Designing a minibinder against a DUF393 protein

The target was a DUF393 domain-containing protein from Nitrospinota.

Target sequence: MPPIEKPLLIYDGDCQLCTRLVRRGQHITKDRVDYAPFQETAPRFPEIAQARFEASVQLVLPSGEIFEGAEAVFRTLAMVPGRGRALRCYRKIPGFAWLSEVGYRWVSRNRKTISAWTRWL

Starting binder sequence: EEDFDELLDKLSDDEKIRVVGNALSLIALANDMPDDGDDDDEEFIKKVFKHKMKDIKEIIKKIQ

The predicted pose of the binder on its target:
Amino acid sequence: MPPIEKPLLIYDGDCQLCTRLVRRGQHITKDRVDYAPFQETAPRFPEIAQARFEASVQLVLPSGEIFEGAEAVFRTLAMVPGRGRALRCYRKIPGFAWLSEVGYRWVSRNRKTISAWTRWL
Amino acid sequence: EEDFDELLDKLSDDEKIRVVGNALSLIALANDMPDDGDDDDEEFIKKVFKHKMKDIKEIIKKIQ
């Protein structure tokens, strides 16, 4: 598998909420980060179990490092100058990471309901 | 390695609202403020975080 040249955020392409958030992320990060649905890209990353793709976004760096959940989101945003505060809080403030991942997991578990509530936005 | 699904399953609906609501509002605060590298902004977020953790402290003790 040739190494990737840019960070790659892998998301659930069948999730309407996820796709809407990815569009916003693409606008923010522009050409700094590539985005792909796991339905098209999972065979390229056999080290990531299908259940992990279904549970949360996955950020793959050119180094081979893989992040998921709230950390993946904050690291993706941190690639843009002026968007690194959430990641710094995640790394620096004891308990912030834990609370962020709890919040992320709740959103992920309720994504269908949240998508229905937010389609007018 | 915590199992966040197991943690969320242990909480009542009211406890979930308090924990998740605090988490989402803190994340929104961290993302909404421009990052100019000002330590005052990070210190402000740290203070808000301490208040939010205090608000949910008894819930956290229940699941430990």

All structures and binding effects described here were computed, and none was measured.

The first mutant, F49E+I56E, put charges at two hydrophobic positions in the binder's third helix. Neither had contacts to report, since the starting design could not be placed reliably on the target. The mutant ranked worse and was dropped. It too lacked a dependable pose, so contacts could not explain the result.

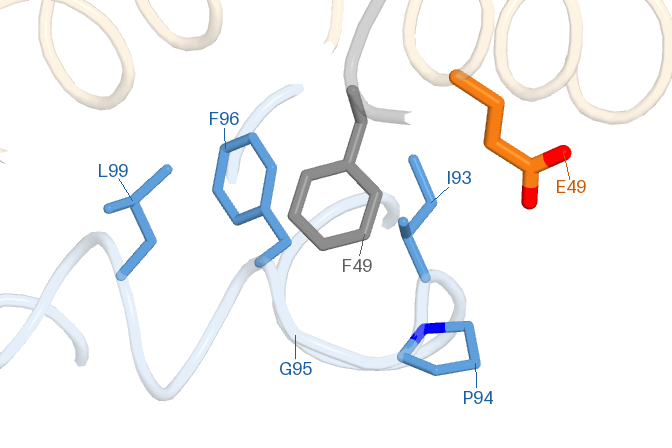
F49E with target residues I93 to F96 and L99, showing the old side chain in gray, the new one in orange and the target in blue. Throughout, dashed lines are the polar contacts of just the one model drawn; a bond that most other predictions lack is treated as absent in the text.

F4P+M33I changed the first helix and a loop of that same unplaced parent. It outperformed in silico and became the new parent. A credible complex emerged, with P4 against target E101, V102 and R105, and I33 just grazing target R85. Proline often suits the start of a helix, but either substitution could have been responsible.

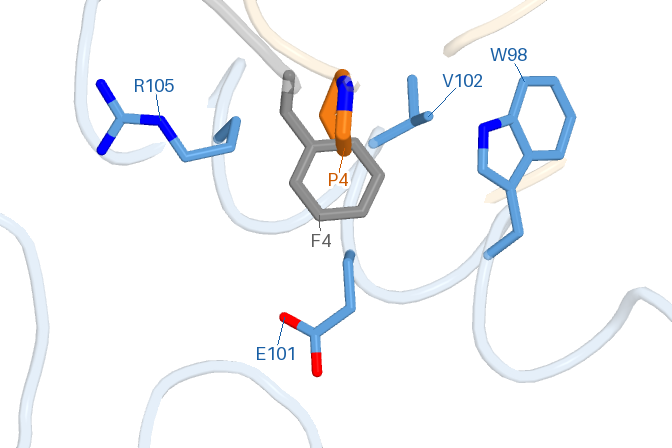
F4P with target W98, E101, V102 and R105.

Next came L8F+D9V+A30G+F49I. In the first helix, L8 lay against target V102, R105, W106 and R109, and D9 formed a salt bridge with R109. A30, in the second helix, touched target A86, while F49 covered target I93 to F96. The combination was predicted to be severely damaging and was discarded. No reliable pose remained, perhaps because a charge pair and several nonpolar contacts had been disturbed together.

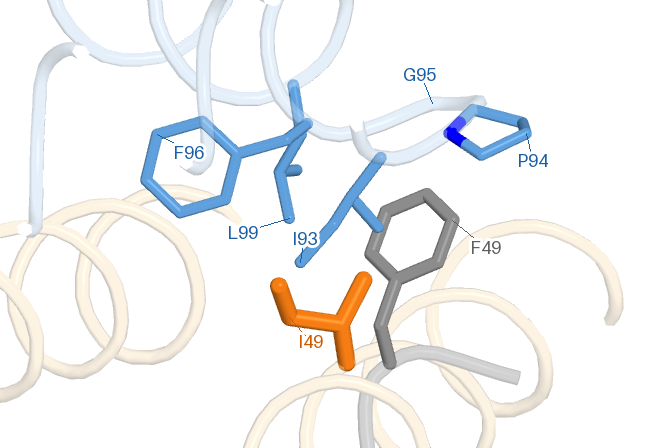
F49I with target I93 to F96 and L99.

E42D shortened an acid in the third helix that paired with target R88. The calculation favored it, and it was carried forward. D42 bridged both R85 and R88. The binder's loop also shifted: D35 left target G84 and paired with R85, while I33 gained a backbone hydrogen bond to that arginine. The shorter acid probably helped gather these groups around R85.

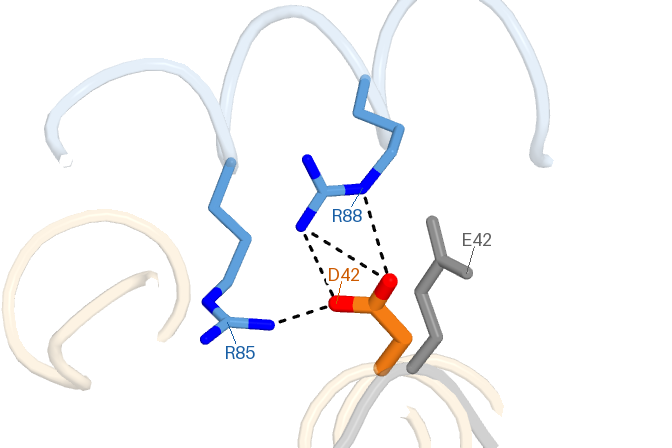
E42D with target R85 and R88.

In E2D+D41F, the first residue replaced had a backbone hydrogen bond to target W98, and the second a salt bridge to target R85. This mutant ranked far worse, and the parent stayed. The pose became uncertain. Phenylalanine cannot replace a charge pair, which was a plausible cause, although D2 may have contributed.

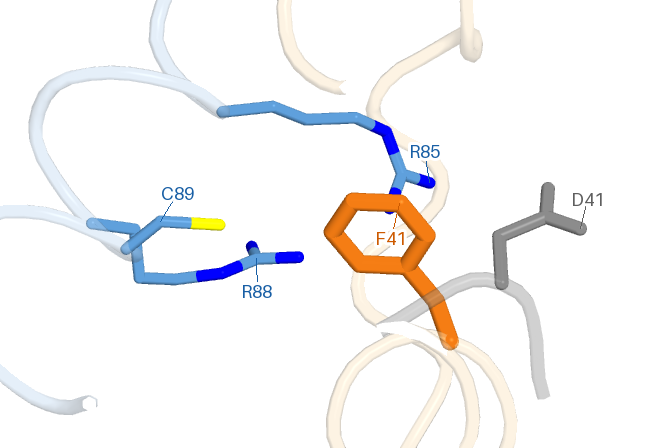
D41F with target R85, R88 and C89.

D5E+F49W enlarged two side chains. D5 paired with target R105 and R109, and F49 rested on target I93 to F96 and L99. The result was computed to be highly unfavorable and was not kept. The binder could no longer be placed with confidence. Tryptophan may have been too bulky for that patch, but its effect could not be separated from that of the longer acid.

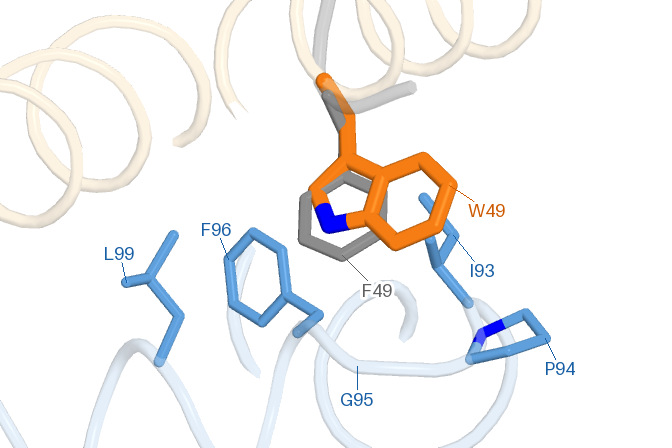
F49W with target I93 to F96 and L99.

E1F+A23Q+D35E+D42Y followed. E1 touched target W98, A23 in the second helix touched target L99, and D35 and D42 each bridged target R85 and R88. The mutant underperformed in silico and was set aside. F1 gained a backbone hydrogen bond to W98 and Q23 a hydrogen bond to target S100, but neither E35 nor Y42 held a steady contact. Losing the salt bridges likely outweighed those gains.

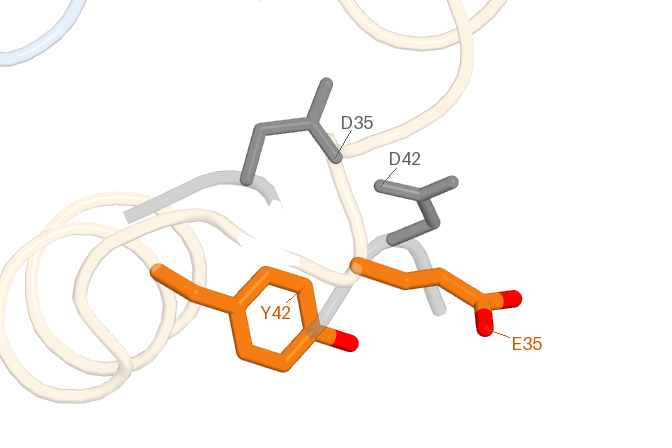
D35E and D42Y, with the old binder laid onto the new pose and no target residue near enough to draw.

L7T+I60F altered two residues beside target W98, in the first and third helices; L7 also reached target V102. The calculation strongly disfavored the pair, leaving the parent unchanged. Both new side chains kept those partners, yet binder E1 and E2 let go of W98, and F49 lost target L99. A smaller, polar residue and a larger ring may have upset the fit around the tryptophan.

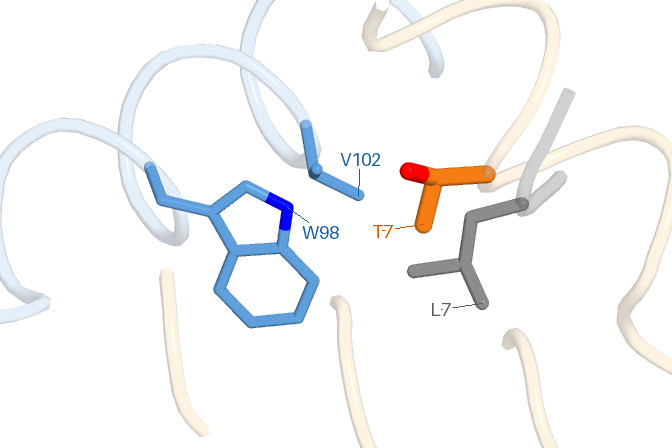
L7T with target W98 and V102.

With D9Y+D38E, the positions at stake were D9, paired with target R109, and D38, a loop residue that only brushed target R85. It ranked much worse and was rejected. No trustworthy pose was found. As in the earlier mutant containing D9V, removing the charge opposite R109 was a likely contributor, though neither mutant tested that alone.

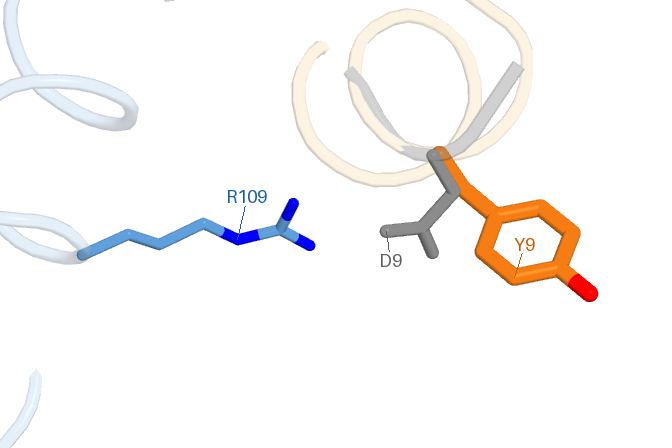
D9Y with target R109.

E2M replaced the acid whose backbone hydrogen-bonded to target W98. It was predicted to be advantageous and became the parent. M2 made the same bond and nothing new, so the contacts did not explain the gain. An uncharged side chain may simply have suited this spot better.

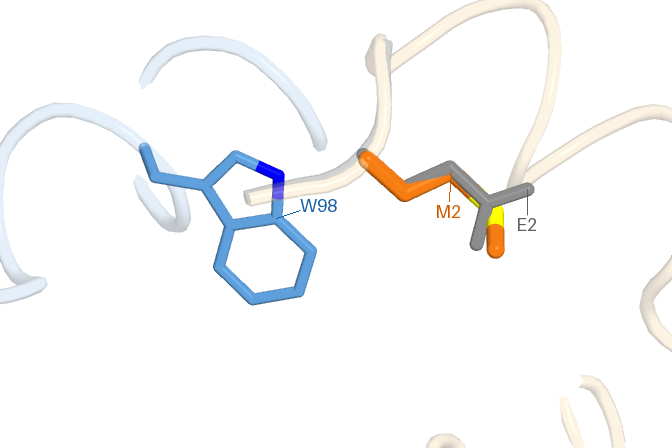
E2M with target W98.

M2D+D35Y revisited that position and also replaced the loop aspartate that touched target G82 and bridged R85 and R88. It underperformed badly in silico and was dropped. D2 kept the bond to target W98, though binder I56 lost contact there. Y35 hydrogen-bonded to R88 and, through its backbone, to G82, while binder D39 picked up a salt bridge to R88. These contacts may have been poor substitutes for the charge of D35, and restoring an acid at position 2 may have added to the cost.

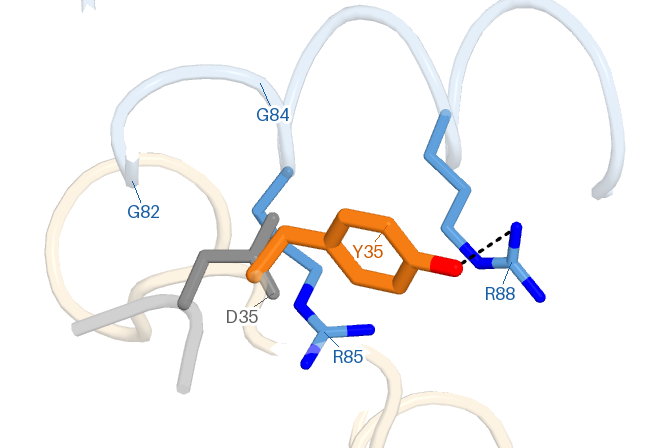
D35Y with target G82, G84, R85 and R88.

D5E+I33D lengthened the acid facing target R105 and R109 and changed the loop residue with a backbone hydrogen bond to target R85. This was computed to be unfavorable, so the parent was retained. E5 kept its salt bridges, but binder P4 lost R105 and L8 lost target V102. D33 only skimmed R85, and P34 lost its backbone bond to it as well. Both regions seemed to have loosened, so an extra acid near an arginine was no guarantee of improvement.

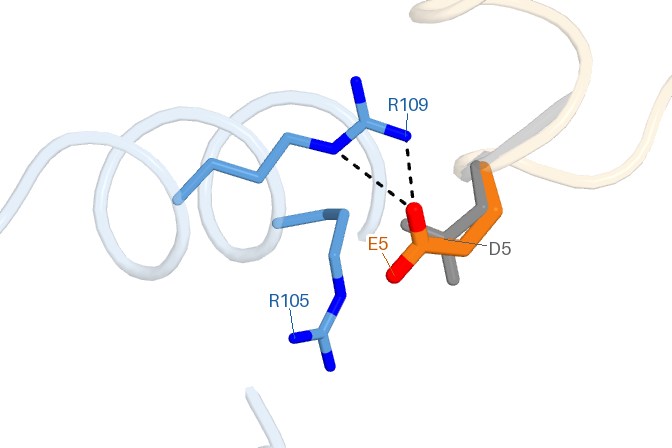
D5E with target R105 and R109.

K16R+I17A+K46E+I56V spanned the second and third helices. K16 and I17 had no lasting target contact, K46 touched target I93, and I56 touched target W98 and L99. The mutant ranked better and took over as parent. R16 reached target W106, A17 stayed clear of the target, E46 kept I93, and V56 kept only W98. Binder L24 gained target W106 and V107, and L26 gained F96. The second helix had probably settled more closely, though no single substitution could be credited.

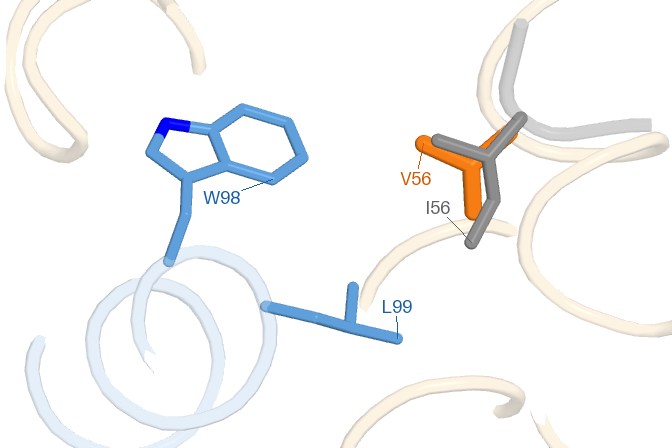
I56V with target W98 and L99.

A23S+D42E added a hydroxyl beside target L99 and lengthened the acid bridging target R85 and R88. It was predicted to be tolerated, with no clear change, and was not adopted. S23 hydrogen-bonded to the backbone of L99 and target G103. E42 traded R85 for target K92, while binder D36 took up R85. The gains and losses may have roughly cancelled.

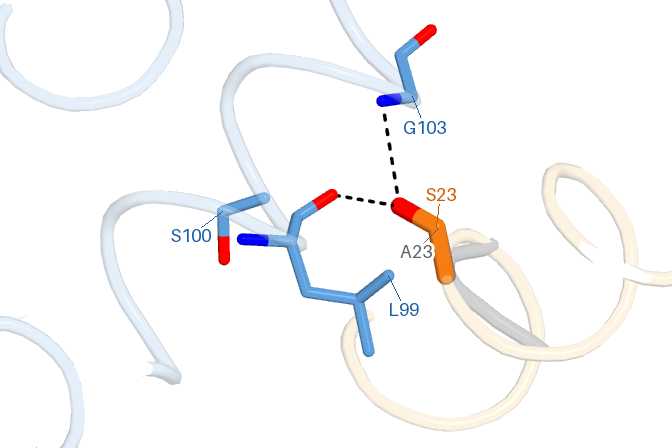
A23S with target L99, S100 and G103.

E1A trimmed the terminal residue lying against target W98. It ranked about the same, and the parent was kept. Alanine still touched the tryptophan, suggesting that this contact did not need a long or charged side chain.

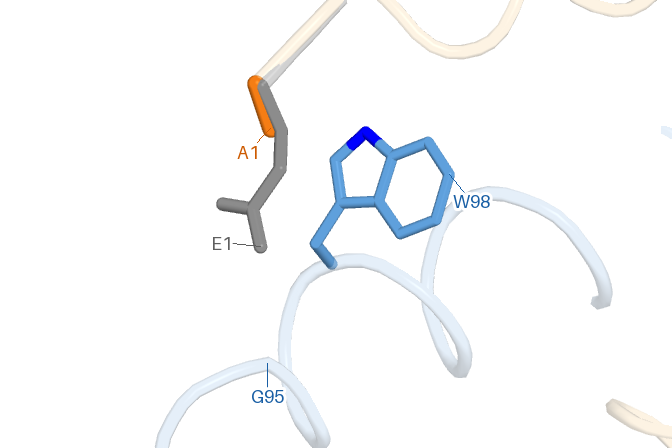
E1A with target G95 and W98.

E1N+L8S+D35A+D42L changed that terminal residue, the leucine against target V102, R105, W106 and R109, and two acids at the target's R85 and R88 site. The set was predicted to be very damaging and was abandoned. The complex lost its defined pose, plausibly because a hydrophobic anchor and distant salt bridges went at once.

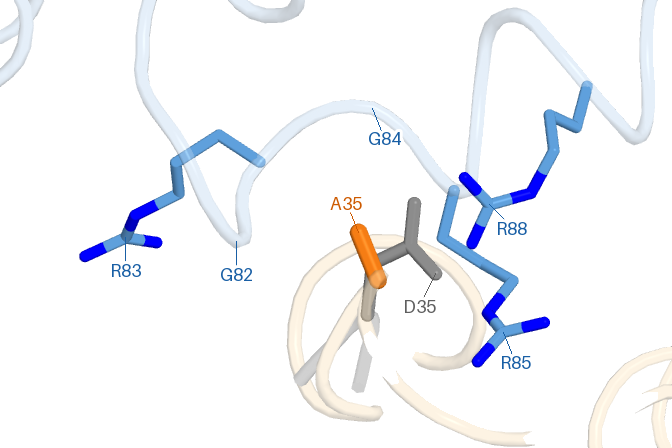
D35A with target G82 to R85 and R88.

D40E lengthened a third-helix acid that had no stable contact with the target. The calculation was indifferent to it, and it was not carried forward. E40 made no steady contact either, as might be expected of a conservative change outside the interface.

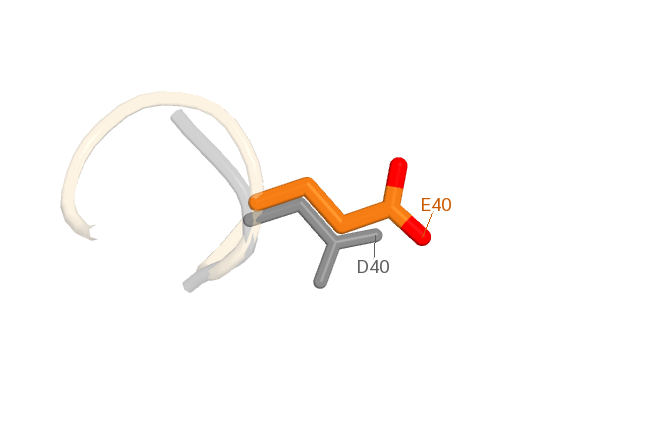
D40E, with no target residue near enough to draw.

D32S+D38N removed two charges, one from a second-helix residue with no persistent target contact and one from the loop residue brushing target R85. It was computed to be favorable and was kept. The contacts were unchanged and offered no explanation. Thinning a crowded run of acids may have eased repulsion within the binder.

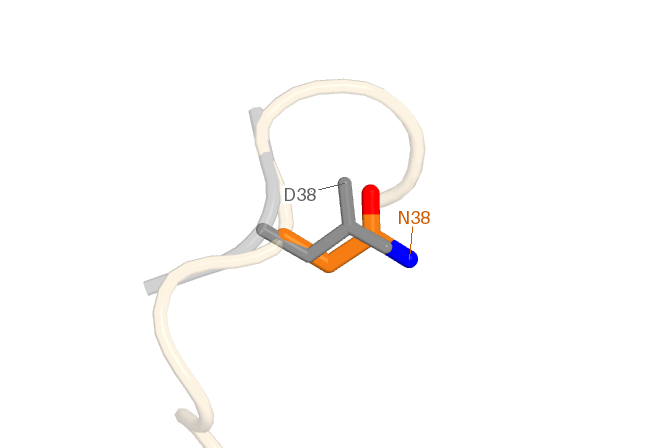
D38N, with no target residue near enough to draw.

That mutant was the best design overall. It ranked far better than the start, had a confidently predicted interface, and carried E2M+F4P+K16R+I17A+D32S+M33I+D38N+E42D+K46E+I56V.

Final binder sequence: EMDPDELLDKLSDDERARVVGNALSLIALANSIPDDGNDDDDEFIEKVFKHKMKDVKEIIKKIQ

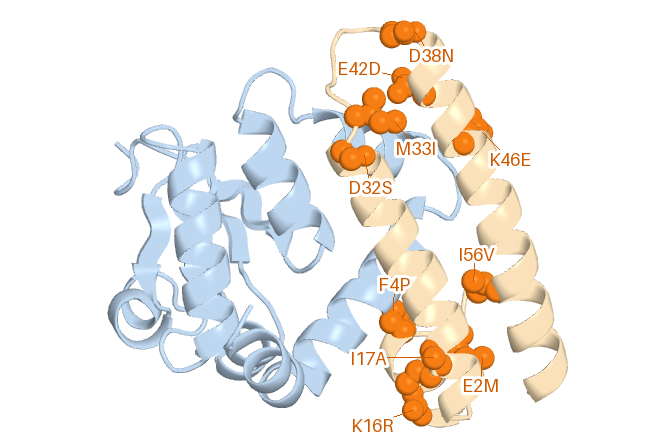
The final complex, with the target in pale blue, the binder in pale orange and the side chains that differ from the start as orange spheres.

For this target, the predictions favored a hydrophobic face with acids at either side. Binder P4, L7 and L8 covered target V102 and its neighbors, while R16, V20 and L24 met W106. Phenylalanine at position 49 covered target I93 to F96 and L99, and the nonpolar L7, M53, V56 and I60 surrounded W98. At one side, binder D5 and D9 paired with target R109, with D5 also reaching R105. At the other, D35, D41 and D42 engaged the R85 and R88 pair, supported by backbone bonds from I33 and P34.

The calculations preferred short acids at those charged sites, although glutamate at position 42 was tolerated alongside S23. They also favored methionine over glutamate at position 2 and neutral residues at 32 and 38 together, while positions 1 and 40 accepted the single changes tried. They argued against removing salt-bridging acids, replacing F49, or changing the size and polarity of L7 and L8. Those warnings came from mutants with several substitutions, so the predicted cost of each one alone remained uncertain.